# A minibinder against homologous-pairing protein 2 homolog

The target was homologous-pairing protein 2 homolog from Euteleostomi, possibly a single domain of it. Its site combined strands and loops bearing aromatic and polar side chains with a hydrophobic helical patch near the end of the chain.

Target sequence: NEEIASVILAYLNEKNRPYSAQDVFCNLQKQHGLGKTAVVKAMELLALEGKIKEKTYGKQKIYFADQVSPFTWNVALLCT

Starting binder, 70 residues: SNGNTFAMYAIKGPYDPAILNVLRQLSEDGLREVIRDIRELRRRMRRRAAADRAIRVTRRILREVKAAAQ

Backbone model:
Amino acid sequence: NEEIASVILAYLNEKNRPYSAQDVFCNLQKQHGLGKTAVVKAMELLALEGKIKEKTYGKQKIYFADQVSPFTWNVALLCT
Amino acid sequence: SNGNTFAMYAIKGPYDPAILNVLRQLSEDGLREVIRDIRELRRRMRRRAAADRAIRVTRRILREVKAAAQ
Repeated sequence: NEEIASVILAYLNEKNRPYSAQDVFCNLQKQHGLGKTAVVKAMELLALEGKIKEKTYGKQKIYFADQVSPFTWNVALLCT
Repeated sequence: SNGNTFAMYAIKGPYDPAILNVLRQLSEDGLREVIRDIRELRRRMRRRAAADRAIRVTRRILREVKAAAQ
């Protein structure tokens, strides 16, 4: 369980792209032999702990890395 | 603003499989919420062309979802 969460956290931090839990499962299952239920629970736990961000659209949960500081976000918004 | 992080990915692009897979997994209501979030960021960012492109892509997928539901 800690190994699963560590793999997922590293993946999200490396990619820095938004994914559903299903997408993460599909992307990782071949390399790591992960079950979908284990992936879903690990992602929910990581989000609850504040290690990744979660956004819900309708009933679909979307996850992404917690790598954007408030200062960096504010500068990017003003400059773009 | 912090709650609009997905919309920022949509505005920035690229429209790679990660973005497109997320959009194709959303319900009609989810897609309308994405459009709403992009509009809110468009106002703040003053980058209208990028936001308009993101809205166009999201609306195209919304039309596909609506057609498939019939």

All structures and binding effects here were computed, and none was measured.

In the starting model, the binder's helix 1 lay against target Pro18, Phe64 and Trp73, and helix 2 ran past target Tyr19, Asp23 and Ile62. Helix 3 and the loop before it gathered around target Tyr57, while the loop after it reached target Leu77 and Thr80. Each candidate made one or two swaps in the working design, the best sequence up to that point, and was compared with it. Swaps always refer to binder positions.

## The surface around target Tyr57 and Tyr19

Once L26A was in the sequence, predicted affinity was much lower. Binder Leu26, in the loop after helix 2, had rested against target Tyr57 and Gln60, and with alanine there the binder could not be placed reliably. A lone methyl group was probably too short to cover that surface. Leucine stayed.

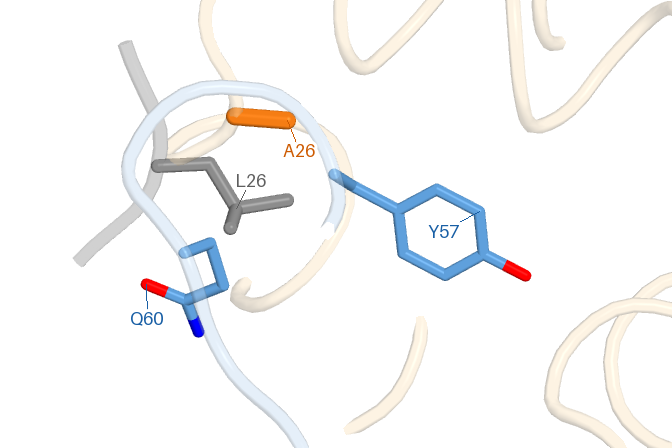
L26A beside target Tyr57 and Gln60, with the old side chain in gray, the new one in orange and target residues in blue. Here and below, any dashes link polar atoms that lie close in one sampled model; the description keeps to bonds found in a majority of the models.

Once V22Y was introduced, the design became a far weaker binder in the prediction. Binder Val22 on helix 2 had met target Ile62, whereas the tyrosine candidate had no dependable binding arrangement. The space between helix and strand may have suited a compact branched group and left no room for a ring. The swap was dropped.

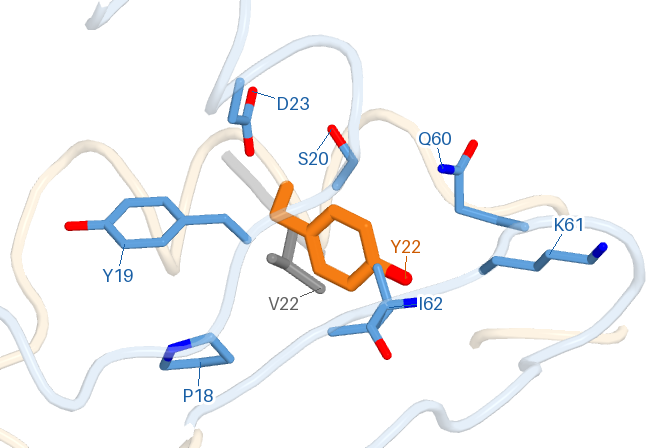
V22Y laid onto the earlier design's pose, with target residues including Pro18, Tyr19, Gln60 and Ile62.

Scoring V34K suggested much poorer binding to the target. Binder Val34 on helix 3 had touched target Tyr57, and no trustworthy complex emerged with lysine. A long, charged side chain would be costly to bury there, which may explain the result. Valine was retained.

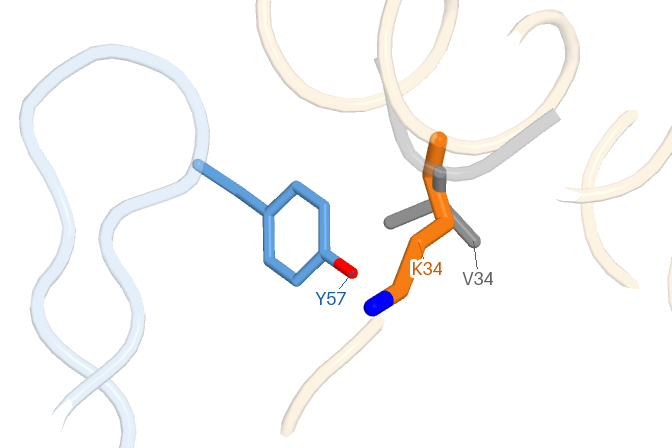
V34K laid onto the earlier design's pose, next to target Tyr57.

On the matter of A18E, predicted binding suffered badly. Binder Ala18 on helix 2 had sat against target Tyr19. Glutamate kept that contact and added a hydrogen bond to it and a salt bridge to target Arg17, but the binder moved on the target. The new bonds looked favorable and did not explain the loss, so the movement may have cost more than they returned. Alanine stayed.

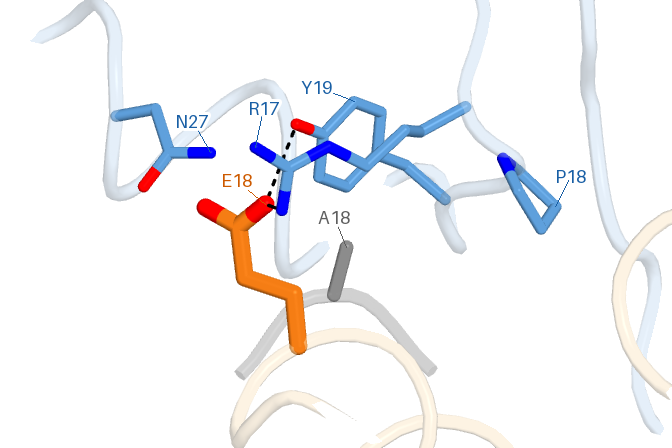
A18E among target Arg17, Pro18, Tyr19 and Asn27.

Swapping in S27E was predicted to leave the design a much weaker binder. Binder Ser27, a loop residue, had only grazed target Gly58, yet the glutamate candidate found no convincing placement. So faint a contact did little to explain the size of the effect. The working design was unchanged.

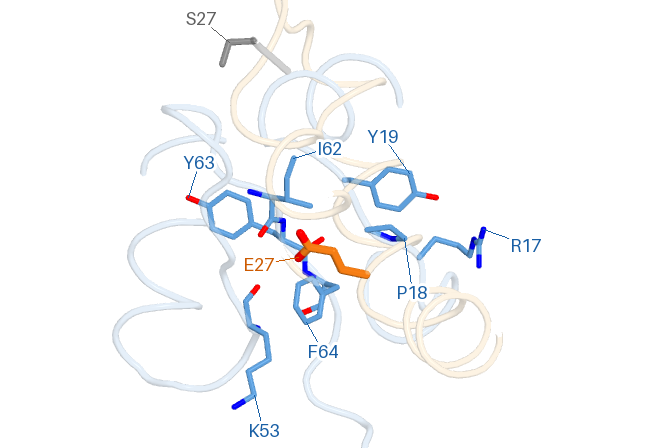
S27E laid onto the earlier design's pose, with target residues including Arg17, Tyr19, Ile62 and Phe64.

Once V34L and R47F were in the sequence, computed affinity was far lower. Binder Val34 had contacted target Tyr57, while binder Arg47, in the loop after helix 3, had lain along target Thr80 and hydrogen-bonded to its backbone. The new complex was too uncertain to read. Leucine may have crowded the tyrosine, and a phenylalanine side chain cannot make arginine's hydrogen bonds, but the two effects could not be separated. Neither swap was kept.

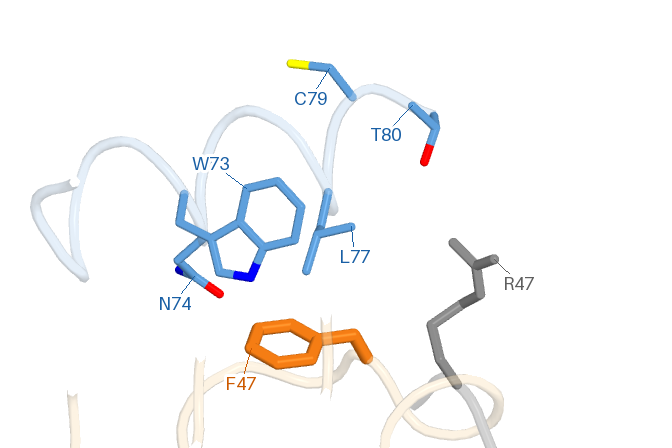
R47F near target Trp73, Asn74, Leu77, Cys79 and Thr80.

## The patches at target Leu77 and Phe64

Once M45V was introduced, the design became a tighter binder in the model. Binder Met45, also in the loop after helix 3, had leaned on target Leu77, whereas valine made no consistent target contact in this candidate. The contacts therefore did not explain the gain, though a shorter, beta-branched residue may have restrained the loop. M45V entered the working design.

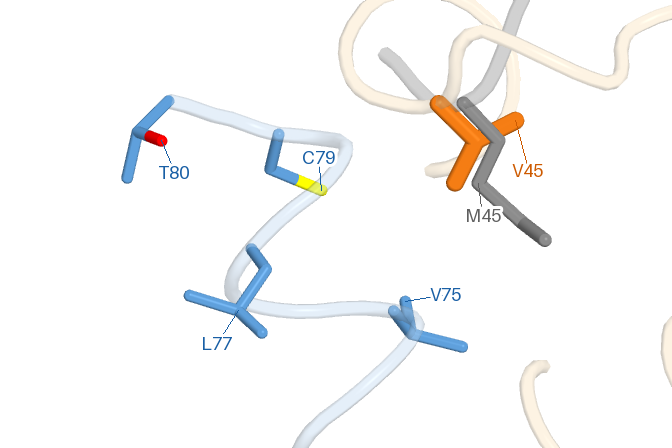
M45V near target Val75, Leu77, Cys79 and Thr80.

Scoring T5E with Y9F suggested better binding to the target. On helix 1, binder Thr5 had only brushed target Phe64, while glutamate lay against both Phe64 and Gln67, despite the nearby negative charge of target Asp66. Binder Phe9 gave up tyrosine's hydrogen bond to target Asn16, kept the packing with Asn16, Pro18 and Phe64, and also reached target Arg17 and Gln67.

The binder shifted, bringing its Asn2 against the target strand from Lys53 to Lys55. It lost the backbone hydrogen bond from its Pro14 to target Arg17 and the contact between its Ala18 and target Tyr19. Fuller seating of helix 1 plausibly outweighed these losses, although neither swap could be credited alone. Both were carried forward.

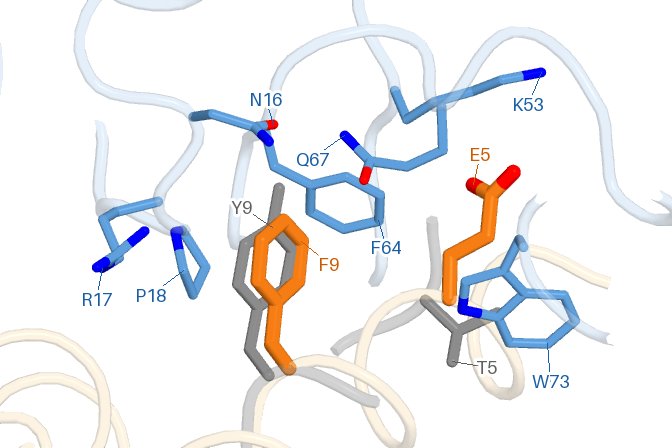
T5E and Y9F with target residues including Asn16, Arg17, Pro18, Phe64 and Gln67.

## The binder's loops and adjoining helices

On the matter of E33M, predicted binding was essentially unaffected. Binder Glu33 on helix 3 had lain against target Tyr57 and hydrogen-bonded to the backbone of target Gly58. Methionine kept only the packing, which suggested that the bond was dispensable or offset. Elsewhere, binder Asn2 left the target strand and the backbone of binder Gly3 bonded to target Lys55. Glutamate stayed.

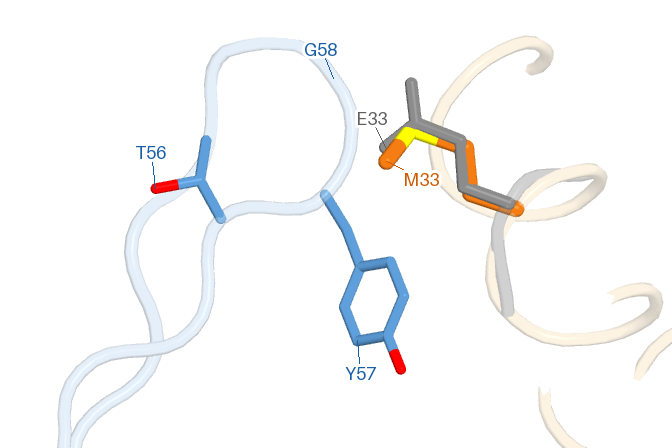
E33M beside target Thr56, Tyr57 and Gly58.

Swapping in L26A, now on the updated working design, was predicted to leave a far weaker binder. Where leucine had covered target Tyr57 and Gln60, alanine scarcely reached Gln60, and binder Phe9 also lost target Gln67. New contacts from binder Ala18 to target Tyr19 and from the binder's Val22 backbone to target Gln60 did not compensate. Leucine's nonpolar bulk seemed necessary in both backgrounds, and it was retained.

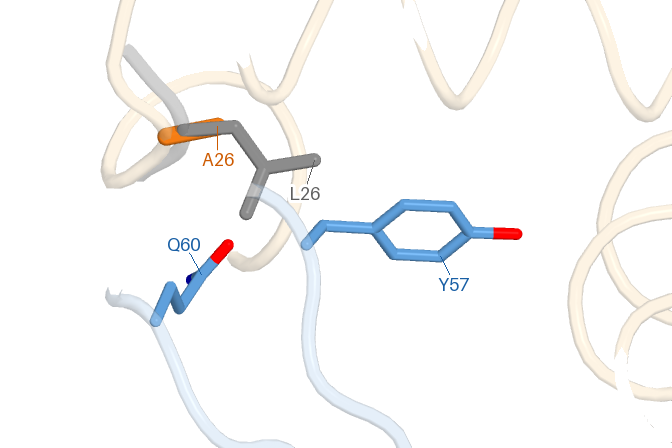
L26A beside target Tyr57 and Gln60.

Once V45M was in the sequence, expected affinity was much lower. In the current working design, binder Val45 did rest on target Leu77, and the restored methionine only skimmed it. Binder Asn2 lost its contacts with target Glu54 and Lys55, and binder Gln25 lost a hydrogen bond to target Gln60. This reversal supported keeping valine and hinted that the loop influenced the fit of distant residues.

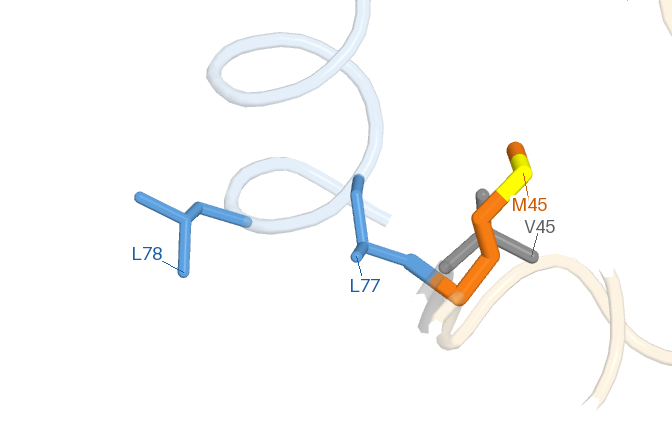
V45M next to target Leu77 and Leu78.

Once A18V was introduced, the modelled binder became neither clearly tighter nor weaker. Valine kept alanine's contact with target Arg17 and added target Tyr19. Meanwhile, binder Asp16 lost its packing against target Arg17, and binder Val22 lost target Pro18, so gains and losses may have cancelled. The position tolerated a small hydrophobic residue better than it had earlier tolerated glutamate, but alanine stayed.

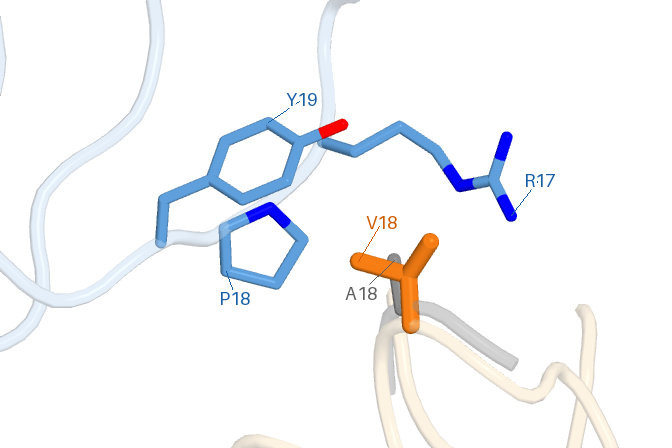
A18V beside target Arg17, Pro18 and Tyr19.

Scoring L26K with S27L suggested far poorer binding to the target. Binder Leu26 had covered target Tyr57 and Gln60, with binder Ser27 just reaching target Gly58, and the candidate could not be positioned with any certainty. Loss of Leu26 was a plausible cause, given the alanine results, though the neighboring swap may also have contributed. Both were discarded.

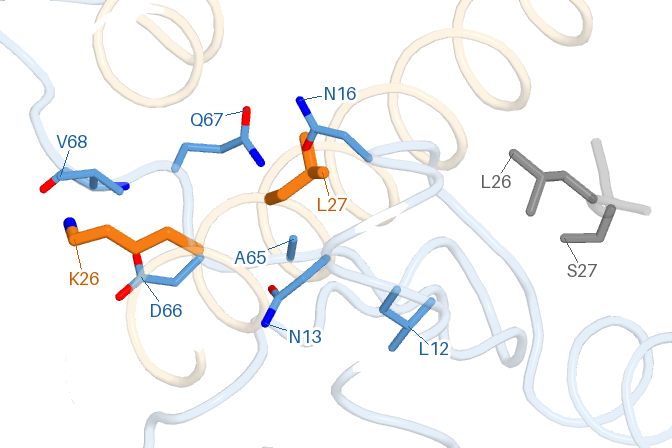
L26K and S27L laid onto the earlier design's pose, with target residues including Asn13, Asn16, Asp66 and Gln67.

## The contact face of binder helix 1

On the matter of G3E with F9Q, computed binding suffered severely. Binder Gly3 had lightly touched target Lys55 and Tyr57, and binder Phe9 had nestled among target Asn16, Arg17, Pro18, Phe64 and Gln67. Neither replacement held a lasting contact, the binder moved, and its Asn2 left the target strand. Glutamine probably could not replace the ring's broad nonpolar face, and glutamate may have lacked room. The pair was dropped, with neither effect isolated.

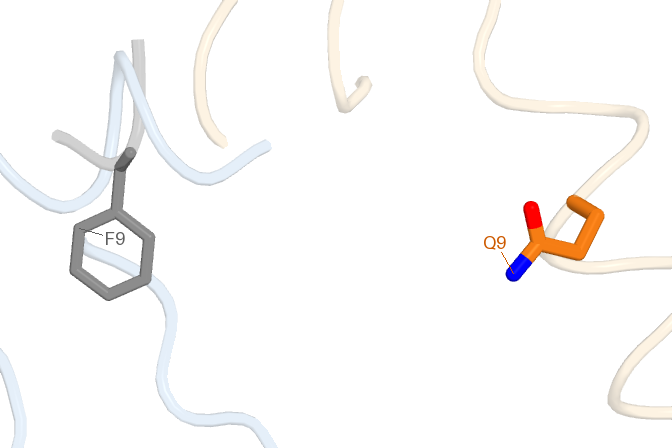
F9Q with the old binder laid onto the new pose, and no target residue near enough to be drawn.

Swapping in F6Y and M8R was predicted to leave a much weaker binder. Binder Phe6 had fitted among target Pro18, Tyr57 and Ile62, and binder Met8 had met target Leu77. The binder changed position, neither new residue stayed in touch with the target, and binder Asn2 lost its strand contacts. Both swaps put polar groups against largely nonpolar surfaces, so either could have been responsible. Neither was kept.

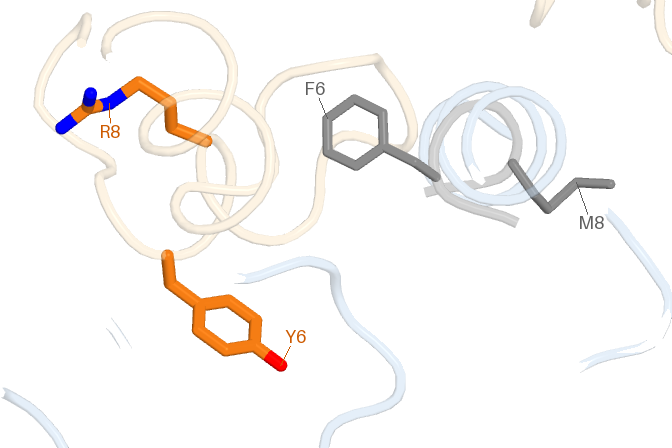
F6Y and M8R with the old binder laid onto the new pose, and no target residue within drawing range.

## The flanks at target Asp23, Trp73 and Gln67

Once N21G was in the sequence, predicted affinity was about the same. Binder Asn21 on helix 2 had hydrogen-bonded to target Asp23, and glycine offered no replacement. Binder Gln25 also lost its bond to target Gln60, while binder Ala18 regained target Tyr19. The lost bonds may have been worth little in competition with water. The working design kept asparagine.

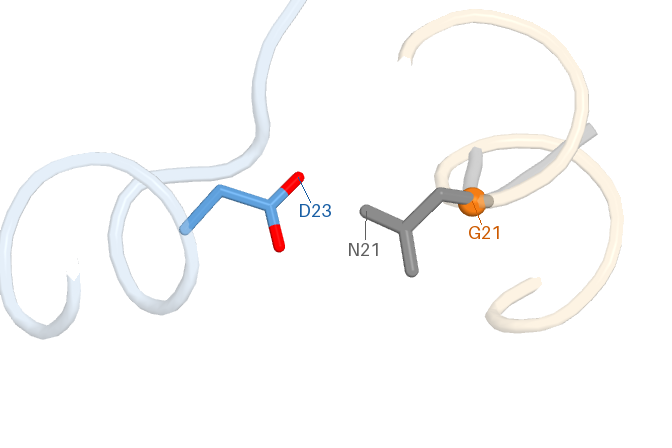
N21G beside target Asp23.

Once L41Y was introduced, the design became a weaker binder in the prediction. Binder Leu41 on helix 3 had made glancing contact with target Trp73, and tyrosine formed no persistent contact, aromatic or otherwise. This small change did not fully explain the loss, and leucine may have fitted the binder's own fold better. It stayed.

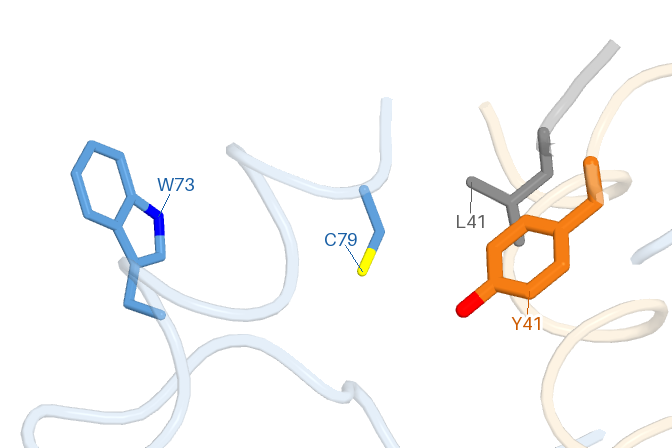
L41Y near target Trp73 and Cys79.

Scoring E5M with F9Y suggested much poorer binding to the target. Binder Met5 kept target Phe64 and removed the like-charge pairing with target Asp66, but lost target Gln67. Binder Tyr9 recovered the hydrogen bond to target Asn16 while losing target Phe64 and Gln67. Packing also lapsed from binder Asn2, Phe6 and Val22 to target Lys55, Ile62 and Pro18, respectively. Broad packing seemed to matter more than the extra bond or the charge relief, though the two positions again changed together. Both swaps were dropped.

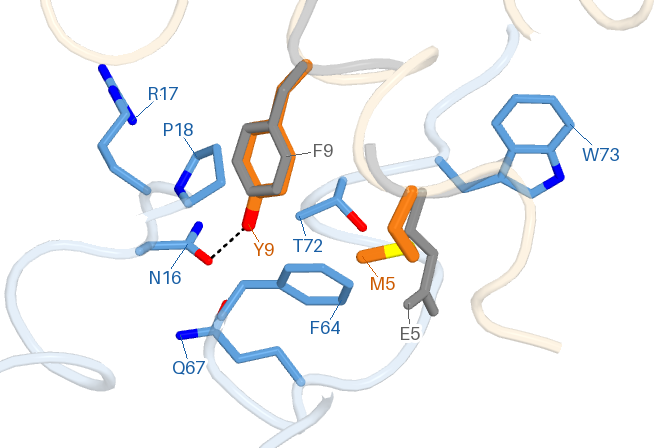
E5M and F9Y with target residues including Asn16, Arg17, Pro18, Phe64 and Gln67.

On the matter of Q25L with R44M, modelled binding suffered. Binder Gln25 on helix 2 had hydrogen-bonded to target Ser20, Asp23 and Gln60, whereas leucine merely lay against Gln60. Binder position 44 on helix 3 had no regular target partner before or after. Binder Asn2 left the target strand, while binder Gly3 and Ala18 picked up target Lys55 and Tyr19. The lost polar network was the likelier cause, but an indirect effect of R44M remained possible. Neither swap was kept.

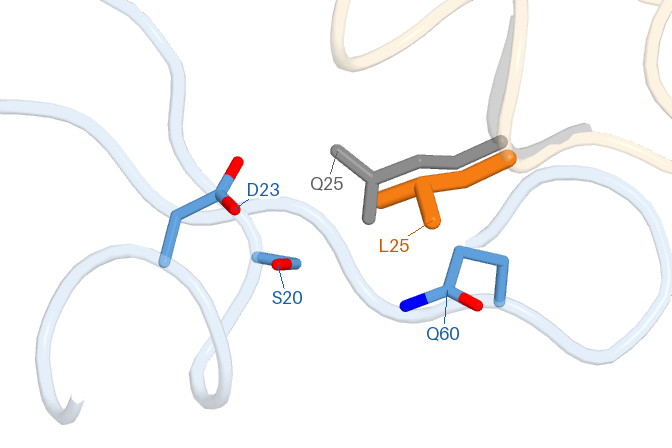
Q25L among target Ser20, Asp23 and Gln60.

## The whole interface

The best design overall carried T5E, Y9F and M45V. It was predicted to bind far better than the starting design, and its interface was modelled with confidence.

Final sequence: SNGNEFAMFAIKGPYDPAILNVLRQLSEDGLREVIRDIRELRRRVRRRAAADRAIRVTRRILREVKAAAQ

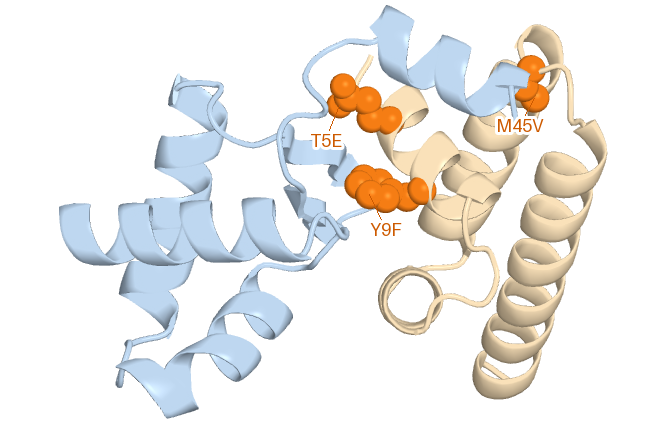
The final complex, with the target in pale blue, the binder in pale orange and the side chains from T5E, Y9F and M45V as orange spheres.

The predictions favored close-fitting nonpolar cover over target Pro18, Tyr57 and Ile62, supplied by binder Phe6, Val22, Leu26 and Val34. Single swaps supported leucine's bulk at position 26, a compact side chain at 22 and valine over lysine at 34. On helix 1, they favored binder Glu5 and Phe9 as a pair, spread across target Phe64 and Gln67. Near target Leu77, valine outperformed methionine at binder position 45 in two backgrounds.

Support for nonpolar Phe6 and Met8, and for hydrogen-bonding Gln25 and Arg47, was less direct, because these binder residues changed only in paired swaps. The binder had some latitude at positions 18, 21 and 33, where valine, glycine and methionine, respectively, made little predicted difference.

The predictions disfavored glutamate at binder positions 18 and 27, tyrosine at 22 and 41, and paired swaps that made Phe6 or Phe9 more polar. An added hydrogen bond or salt bridge was no guarantee of better predicted binding, and the favored designs kept the central hydrophobic packing intact.